Designing an antibody Fv against a Hint domain protein

A threonine in a loop rich in threonine and glycine is the landmark of this site, contacted by both chains of the starting antibody Fv. The target is a Hedgehog/Intein (Hint) domain-containing protein from Hyphomicrobiales. All structures and changes in binding here are computed, and none is measured.

Target: MAQFDPFASYAVSSMAVGQRHFEIVPSDTEDMAIRPRAIFCAEDGTAIIRDEGGIDLPYPMTAGMTLAFRGVRVLATGTTGTFYGLW

Starting Fv: VH: EVQLVESGGGLVQPGGSLRLSCAASGFTFKNNWMNWVRQAPGKGLEWVGEIRTRSTRYTTHYAESVKGRFTISRDDSKNSLYLQMNSLKTEDTAVYYCARVVYSKLLSELLGDDGDPWGQGTTVTVSS VL: DIVMTQTPLSLSVTPGQPASISCKSSQSLLLPLGMIGLNWVLQKPGQSPQRLIYEVTDRDSGVPDRFSGSGSGTDFTLKISRVEAEDVGVYYCMQNKDGLTFGQGTKLEIK

Structure prediction before any mutation:
């Protein structure tokens, strides 16, 4: 039996609940290839996140937390833990 | 009480192999990028390479002088850093240090530790 | 590779007099969060290296306030306001932006 999706015909906005995910590989030199709608913490740590204006901030997170923020880059320097991008 | 203790140094012939160990304590080893640095007799400090953390996929980087011959690894469950040295040359003769490097007060506070420990070193002599 | 160039390579100082060591990097040492990856390391005779200063100006624990770091861009300076006998050794600047790279070292001696 195929899964039914009652929202299959709707366009996905920036405010939509995530439908796809990827593991974030922190980098000091590269933006994320996919700009997420949210960042999920899989293992306790701090994510150093760059915004669209080039400002970097530390985000202490515990496993299970989701940050509803469309970060541009997660930096390697200073980041500990494991994070997923939801999009 | 942050400590780094190197071991495994010794005398080895050119072309030989040697494995160095570094035991870490007093800080959260798994959250820190680690480095090997060496000092040839009467010379300055020379970086050998780094290994990063799980969050950055344990990536390694090496100085050109050792690339392809040396391999850095770590075991976070044992708080241990390793340097496998193969195809040793006489110019590899040095005291080898393991080192953690702290970037700023802010990151030091977030990582929950103080100081920038250097071990006492372990001596490697490559000689016929 | 980021090249670190230190001057002078040797310095002989009368006790109580100031000393100054210059370090120049081949490229910017700017890091995330506005950090600057410039450090000063001292190796006293017969000892392991020890950090003096990190992030250009921040003294490590137990480092006397006669040591001060300054600089910006690619030009950095370590100053010792009054040299004491215990300050003898080799001083290295070190960048930690891309791997670790050391200057050639400055040997400080007492006259």
């Amino acid at each position: 039996m195929a899964q039914f999706d009652p929202f299959a015909s709707y366009a996905v906005s920036s405010m939509a609940v995530g439908q796809r995910h990827f593991e974030i590989v922190p980098s000091d030199t590269e933006d994320m290839a996919i700009r997420p709608r949210a960042i999920f913490c899989a293992e306790d740590g701090t994510a150093i996140i760059r915004d669209e204006g080039g400002i970097d901030l530390p985000y202490p997170m515990t496993a299970g937390m989701t940050l509803a923020f469309r970060g541009v880059r997660v930096l390697a320097t200073g980041t500990t833990g494991t994070f997923y991008g939801l999009w | 009480e942050v400590q780094l203790v190197e071991s495994g140094g010794g005398l080895v012939q050119p072309g030989g192999s040697l494995r160095l160990s570094c035991a870490a304590s007093g800080f959260t080893f798994k959250n820190n990028w680690m480095n090997w640095v060496r000092q040839a007799p009467g010379k300055g400090l020379e970086w050998v390479g780094e290994i990063r953390t799980r969050s950055t996929r344990y990536t390694t980087h090496y100085a050109e002088s050792v690339k392809g011959r040396f391999t850095i690894s770590r075991d976070d469950s044992k708080n241990s850093l390793y340097l496998q040295m193969n195809s040793l040359k006489t110019e590899d003769t040095a005291v080898y240090y393991c080192a953690r490097v702290v970037y700023s007060k802010l990151l030091s506070e977030l990582l929950g530790d103080d100081g920038d420990p250097w071990g006492q070193g372990t001596t490697v002599t490559v000689s016929s | 590779d980021i090249v670190m160039t230190q001057t002078p390579l040797s310095l002989s100082v009368t006790p109580g007099q100031p000393a100054s060591i210059s370090c120049k990097s081949s490229q910017s040492l700017l890091l995330p969060l506005g950090m600057i990856g410039l450090n000063w390391v001292l190796q006293k005779p017969g000892q392991s290296p020890q950090r003096l200063i990190y992030e250009v100006t921040d003294r490590d624990s137990g480092v006397p306030d006669r040591f001060s770091g300054s600089g910006s861009g690619t030009d950095f300076t370590l100053k010792i306001s009054r040299v004491e006998a215990e300050d003898v050794g080799v001083y290295y600047c070190m960048q930690n932006k891309d791997g670790l790279t050391f200057g050639q070292g400055t040997k400080l001696e007492i006259k």

Numbering runs sequentially along each chain, without an antibody scheme. Binder residues carry VH or VL, and unprefixed residues, like that threonine, T77, belong to the target. Each step mutates the template, meaning the best design so far.

Step 1 is VH T56→Q/VL L33→I. The threonine, in CDR-H2, rests against P26 and A76, and the leucine, in CDR-L1, against I48, D56 and L57. The predicted effect on binding is favorable, and both mutations enter the template. The glutamine adds a hydrogen bond to the A76 backbone, and the isoleucine also reaches P58. Elsewhere, VH R54 moves its salt bridge from E43 to E23, VH K30 takes over E43, and VH L110 meets P60. Neither mutation can be credited alone.

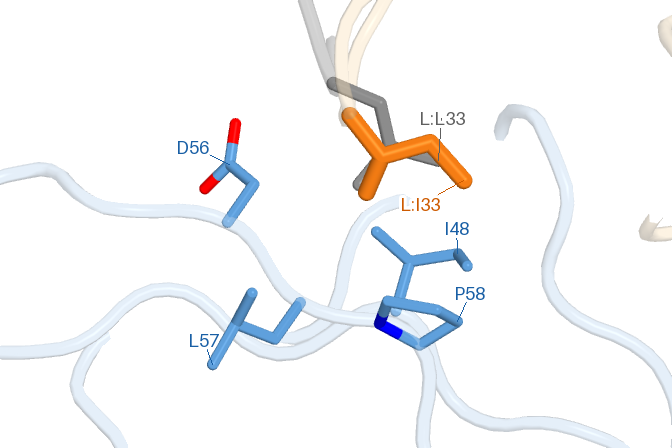
VL L33→I beside I48, D56, L57 and P58, with the old side chain gray, the new one orange and target residues blue. Here and below, any dashes link polar atoms that lie close in one sampled model; a bond that most other predictions lack is treated as absent in the text.

Step 2 is VH L111→N, at a CDR-H3 leucine lying against T80. When you put it in, predicted affinity rises, so it is kept. The asparagine hydrogen-bonds to T46 and T80, and VH L107 settles against G78. An amide probably suits these threonines because it offers polar partners that leucine cannot.

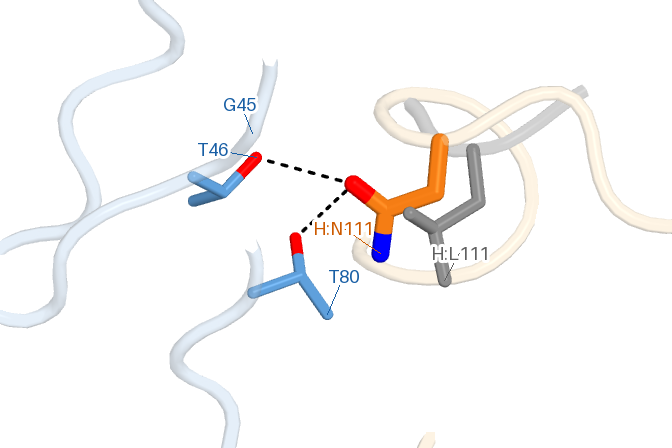
VH L111→N beside G45, T46 and T80.

Step 3, VH Q56→T/VH N111→L, reverts the residues bonded to the A76 backbone and to T46 and T80. Calculations indicate that this strongly disfavors complex formation, and the template stands. The threonine touches only P26 and the leucine only T80, so the lost hydrogen bonds are a likely cause.

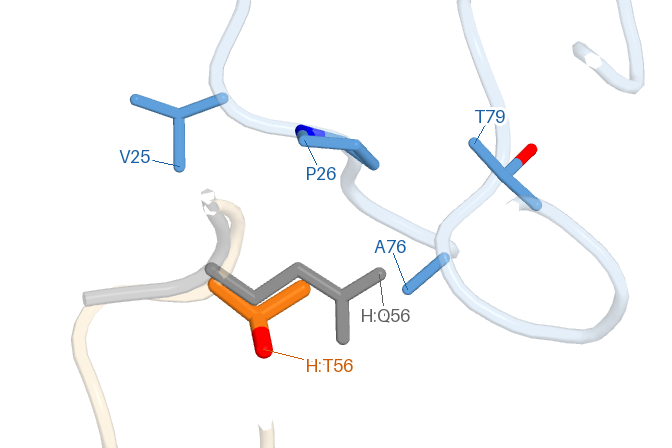
VH Q56→T beside V25, P26, A76 and T79.

Step 4 is VH W33→T/VH R57→K. The CDR-H1 tryptophan covers A76 and T77, while the CDR-H2 arginine leans on V25. The modelled effect is detrimental, and the pair is dropped. Lysine still reaches V25, but threonine makes no lasting contact, which points toward the missing indole ring without isolating it.

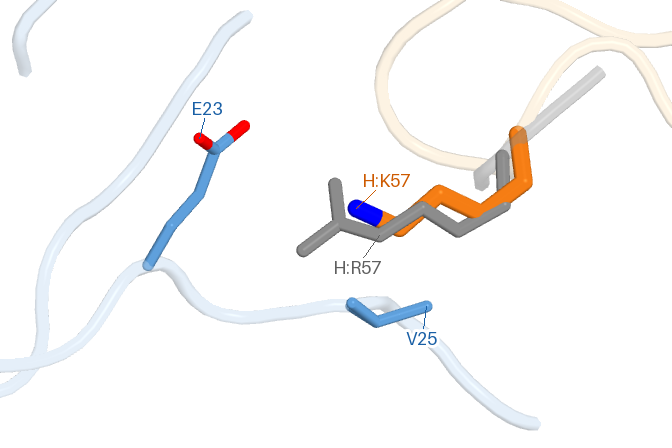
VH R57→K beside E23 and V25.

Step 5 is VH T53→L/VH S55→A, both in CDR-H2. The threonine has no stable partner on the target, and the serine only grazes E23 through P26, G81 and T82. With these in place, predicted affinity rises, and both join the template. Leucine now sits against T80, while alanine grazes the same residues as serine. The added nonpolar contact is a plausible reason, though either mutation could contribute.

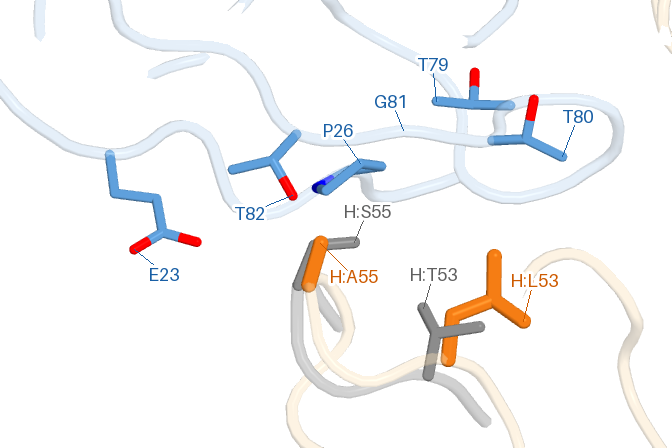
VH T53→L/VH S55→A beside E23, P26 and T79 through T82.

Step 6 is VH R57→G/VL L31→R, replacing the arginine on V25 and a CDR-L1 leucine that brushes T77. The calculations strongly disfavor this complex, so neither stays. Glycine gives up V25, the new arginine still only brushes T77, and VL P32 comes off T77. These losses may outweigh a new bond from VH Q56 to the T79 backbone.

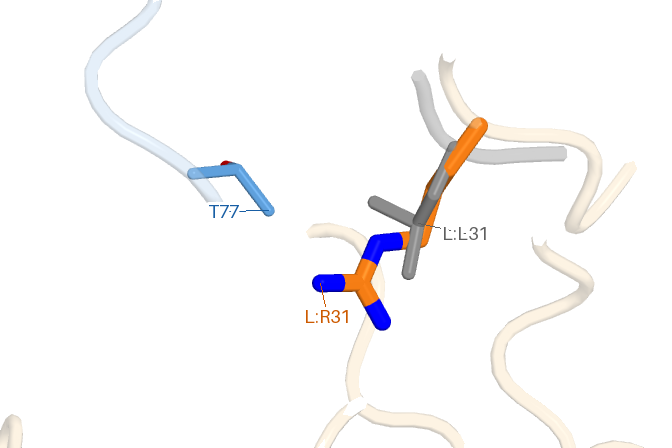
VL L31→R beside T77.

Step 7, VH L53→F, changes the leucine on T80. Its computed effect on binding is detrimental, and leucine remains. Phenylalanine touches T80 too, so the contacts don't explain the difference.

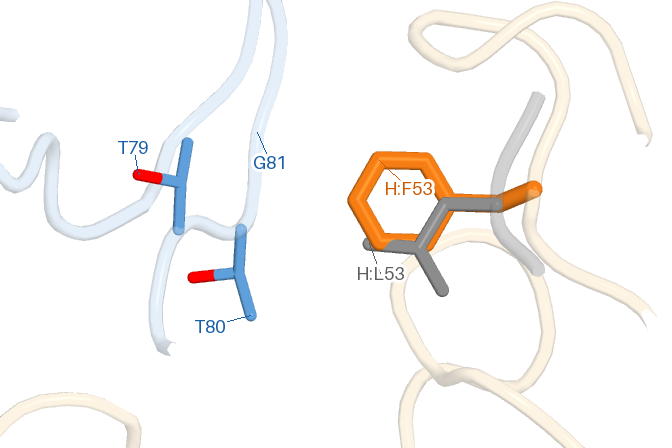
VH L53→F beside T79, T80 and G81.

Step 8 is VH R57→I/VH Y103→L, at the arginine on V25 and a CDR-H3 tyrosine on T77. When you make both mutations, predicted affinity roughly holds, and the template is unchanged. Each new side chain keeps its predecessor's partner, while VL P32 loses T77 and VH Q56 gains a bond to the T79 backbone. Aliphatic packing seems able to stand in for the charge and the ring, unless opposing effects cancel.

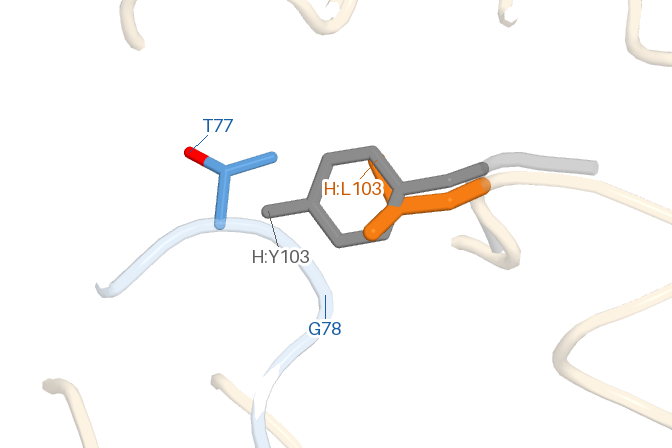
VH Y103→L beside T77 and G78.

Step 9 is VH W33→N/VH N111→S, replacing the ring over A76 and T77 and the amide bonded to T46 and T80. Modelling indicates that this disfavors complex formation, and it is set aside. Neither new residue holds a contact. Both are polar, but probably too short to span the gap.

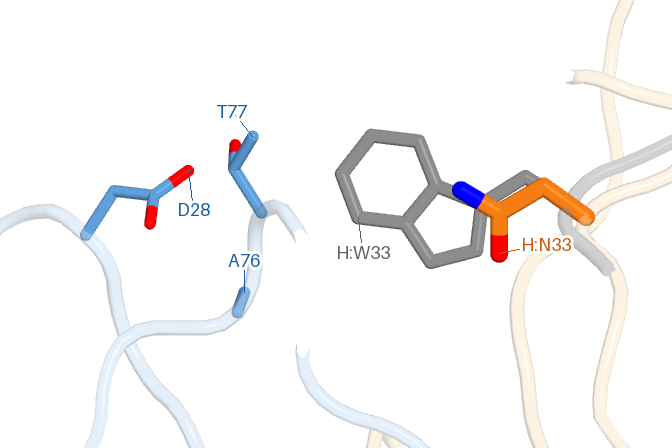
VH W33→N beside D28, A76 and T77.

Step 10 is VH Y103→H/VL L31→T. The tyrosine lies against T77, which the leucine touches lightly. The predicted effect is strongly detrimental, so the template stays. Histidine keeps T77, but the threonine and VL P32 lose it, and VL I33 leaves D56 and L57. Although VH Q56 gains the T79 backbone bond, CDR-L1 appears to loosen, which could account for the drop.

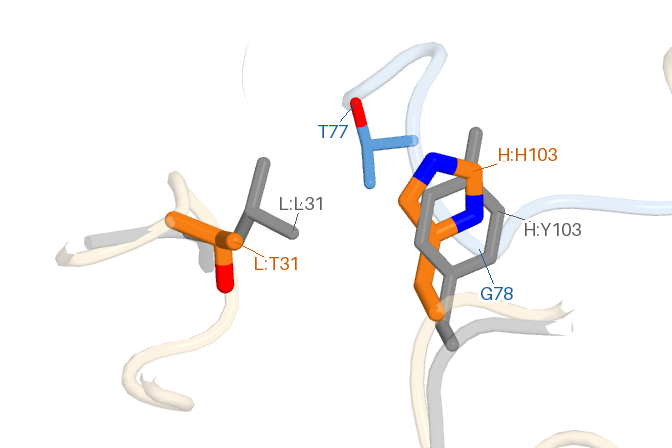
VH Y103→H/VL L31→T beside T77 and G78.

Step 11, VH Q56→T/VL I33→L, reverts the glutamine on P26 and A76 and the isoleucine on I48 and D56 through P58. Put these back and expected affinity falls, so they are not kept. Leucine retains all the isoleucine's partners, whereas threonine loses A76 and its backbone bond. That makes VH 56 the likelier cause, although VH R57 also trades V25 for a salt bridge with E23.

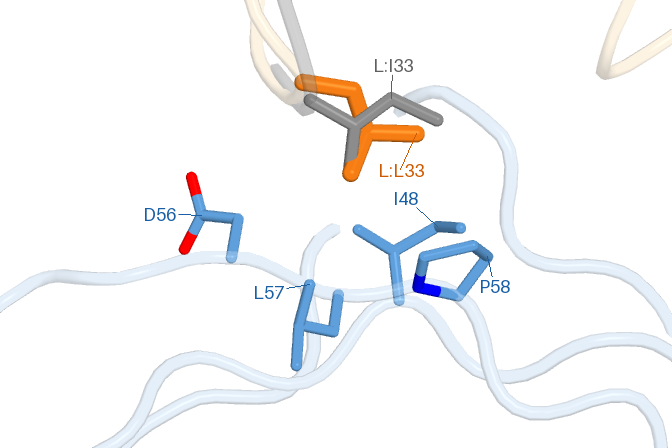
VL I33→L beside I48, D56, L57 and P58.

Step 12 is VH Q56→T/VL L31→I, changing the same glutamine along with the leucine at the edge of T77. Calculations indicate that complex formation is strongly disfavored, and the pair is discarded. Threonine again keeps only P26, VH R57 leaves V25, and VL P32 loses T77, which the isoleucine merely skims. The larger drop than in step 11 suggests that VL L31 matters, perhaps by positioning the neighboring proline.

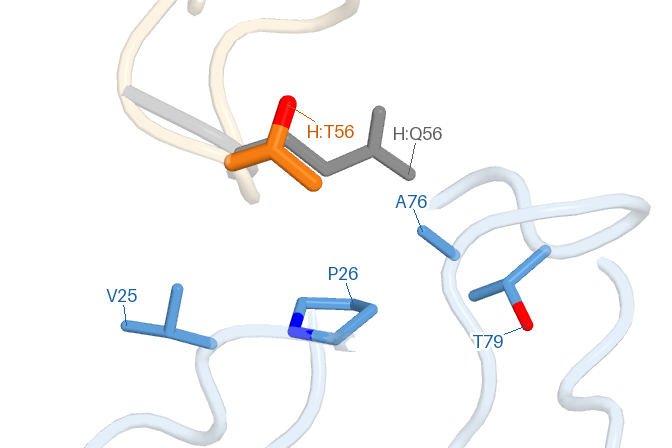
VH Q56→T beside V25, P26, A76 and T79.

Step 13 is VH R54→T/VH Q56→I. This CDR-H2 arginine forms a salt bridge with E23 and a hydrogen bond with T82, and the glutamine bonds to the A76 backbone. The computed effect is very detrimental, and neither is adopted. Threonine has no lasting contact, and isoleucine covers P26 and A76 with a side chain that cannot hydrogen-bond. VH R57 picks up E23, apparently without making up for the lost polar contacts.

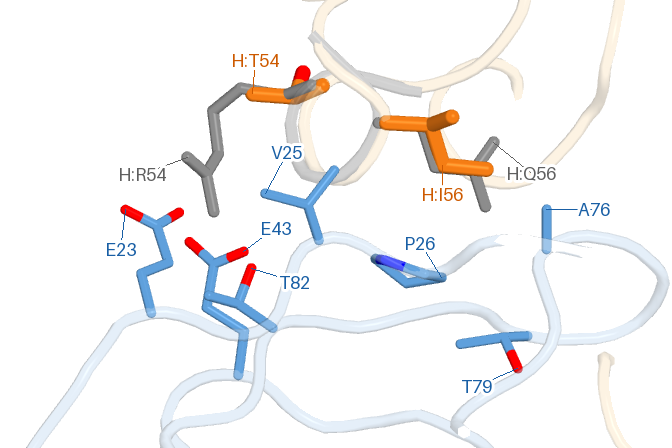
VH R54→T/VH Q56→I with nearby target residues including E23, P26, A76 and T82.

Step 14 is VH R57→W/VH N111→Y, at the arginine on V25 and the asparagine linking T46 and T80. When you introduce both rings, predicted affinity falls sharply, leaving the template as it is. Tryptophan keeps V25, but tyrosine finds no steady partner and VH L110 loses P60. The tyrosine may be too bulky for the space the asparagine uses.

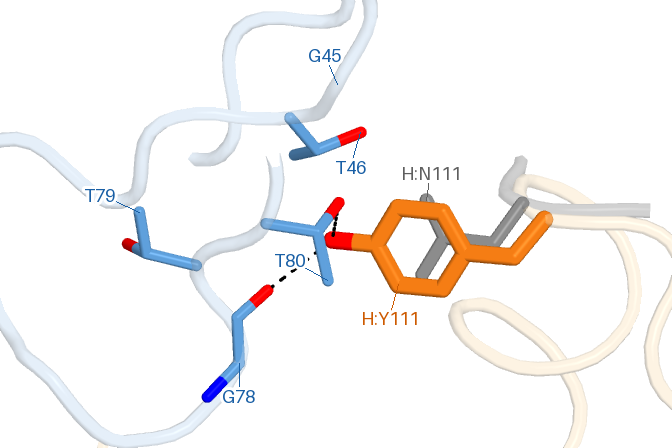
VH N111→Y beside G45, T46 and G78 through T80.

Step 15 is VH R54→N/VH L107→I, changing the partner of E23 and T82 and the CDR-H3 leucine on G78. The calculations disfavor the resulting complex, and both are dropped. Asparagine engages nothing steadily, isoleucine only grazes I48 and G78, and VL P32 loses T77, while VH R57 again takes E23. Shorter reach at VH 54 and altered branching at VH 107 could each contribute.

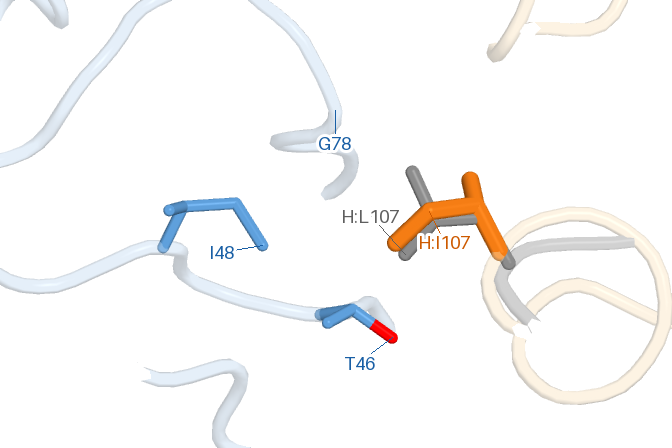
VH L107→I beside T46, I48 and G78.

Step 16 is VH Q56→Y alone, at the glutamine that rests on P26 and A76 and bonds to the latter's backbone. The predicted effect is strongly detrimental, so glutamine stays. Tyrosine keeps those contacts and even adds a bond to the T79 backbone, and VL L31 closes on T77. However, VH W33 loses T77 and VH R57 loses V25, suggesting that the ring fits at its neighbors' expense.

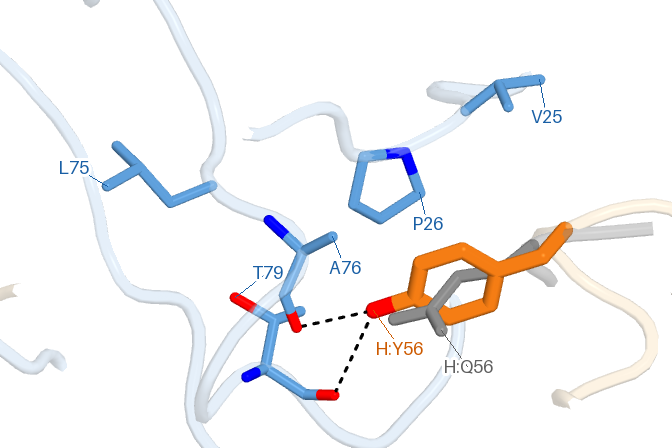
VH Q56→Y beside V25, P26, L75, A76 and T79.

Step 17 is VH A55→I/VH Y103→F. The alanine sits lightly by E23 through P26, G81 and T82, and the tyrosine lies on T77. With both in the binder, modelled affinity falls, and the template is retained. Isoleucine presses against P26, G81 and T82, and phenylalanine keeps T77. No lost contact explains this, though crowding at VH 55 is possible.

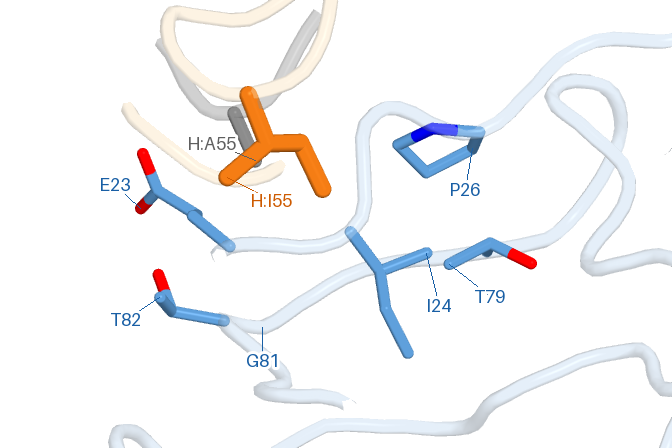
VH A55→I beside E23, I24, P26, T79, G81 and T82.

The best design overall is the template from step 5, carrying VH T53→L/VH S55→A/VH T56→Q/VH L111→N/VL L33→I. It is predicted to bind far better than the starting Fv, and its interface is modelled with confidence.

Final Fv: VH: EVQLVESGGGLVQPGGSLRLSCAASGFTFKNNWMNWVRQAPGKGLEWVGEIRLRAQRYTTHYAESVKGRFTISRDDSKNSLYLQMNSLKTEDTAVYYCARVVYSKLLSELNGDDGDPWGQGTTVTVSS VL: DIVMTQTPLSLSVTPGQPASISCKSSQSLLLPIGMIGLNWVLQKPGQSPQRLIYEVTDRDSGVPDRFSGSGSGTDFTLKISRVEAEDVGVYYCMQNKDGLTFGQGTKLEIK

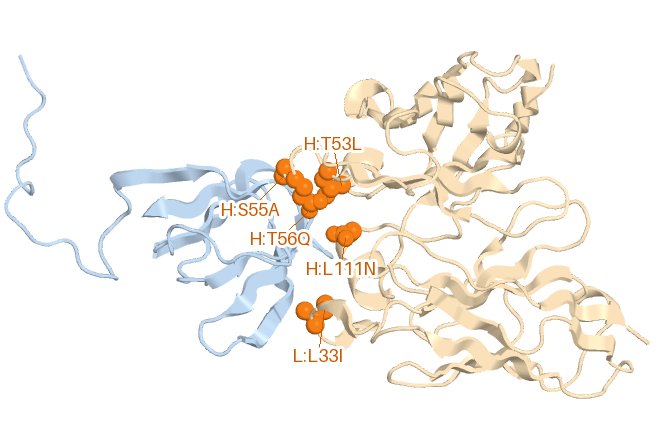
The final complex, with the target pale blue, the binder pale orange and side chains that differ from the start as orange spheres.

Against this target, the predictions favor surrounding the loop from L75 to T80 with packing side chains and well-placed amides. The clearest cases, each tested alone, are asparagine over leucine at VH 111, bonding to T46 and T80, glutamine over tyrosine at VH 56, bonding to the A76 backbone, and leucine over phenylalanine at VH 53, against T80.

With less certainty, since the mutations come in pairs, they favor tryptophan at VH 33 over A76 and T77, arginine at VH 54 for E23 and T82, a small residue at VH 55, and leucine at VH 107 on G78. In CDR-L1 they favor keeping VL L31 beside VL P32, with an aliphatic residue at VL 33 for the patch around I48 and L57. VH 57 and VH 103 appear to accept isoleucine and leucine together.

The changes to avoid, by these predictions, are shortening VH 33 or VH 54, replacing VL L31, and putting aromatic rings at VH 53, VH 56 or VH 111. An extra contact here seems to help only when the neighboring residues can keep their hold on the target.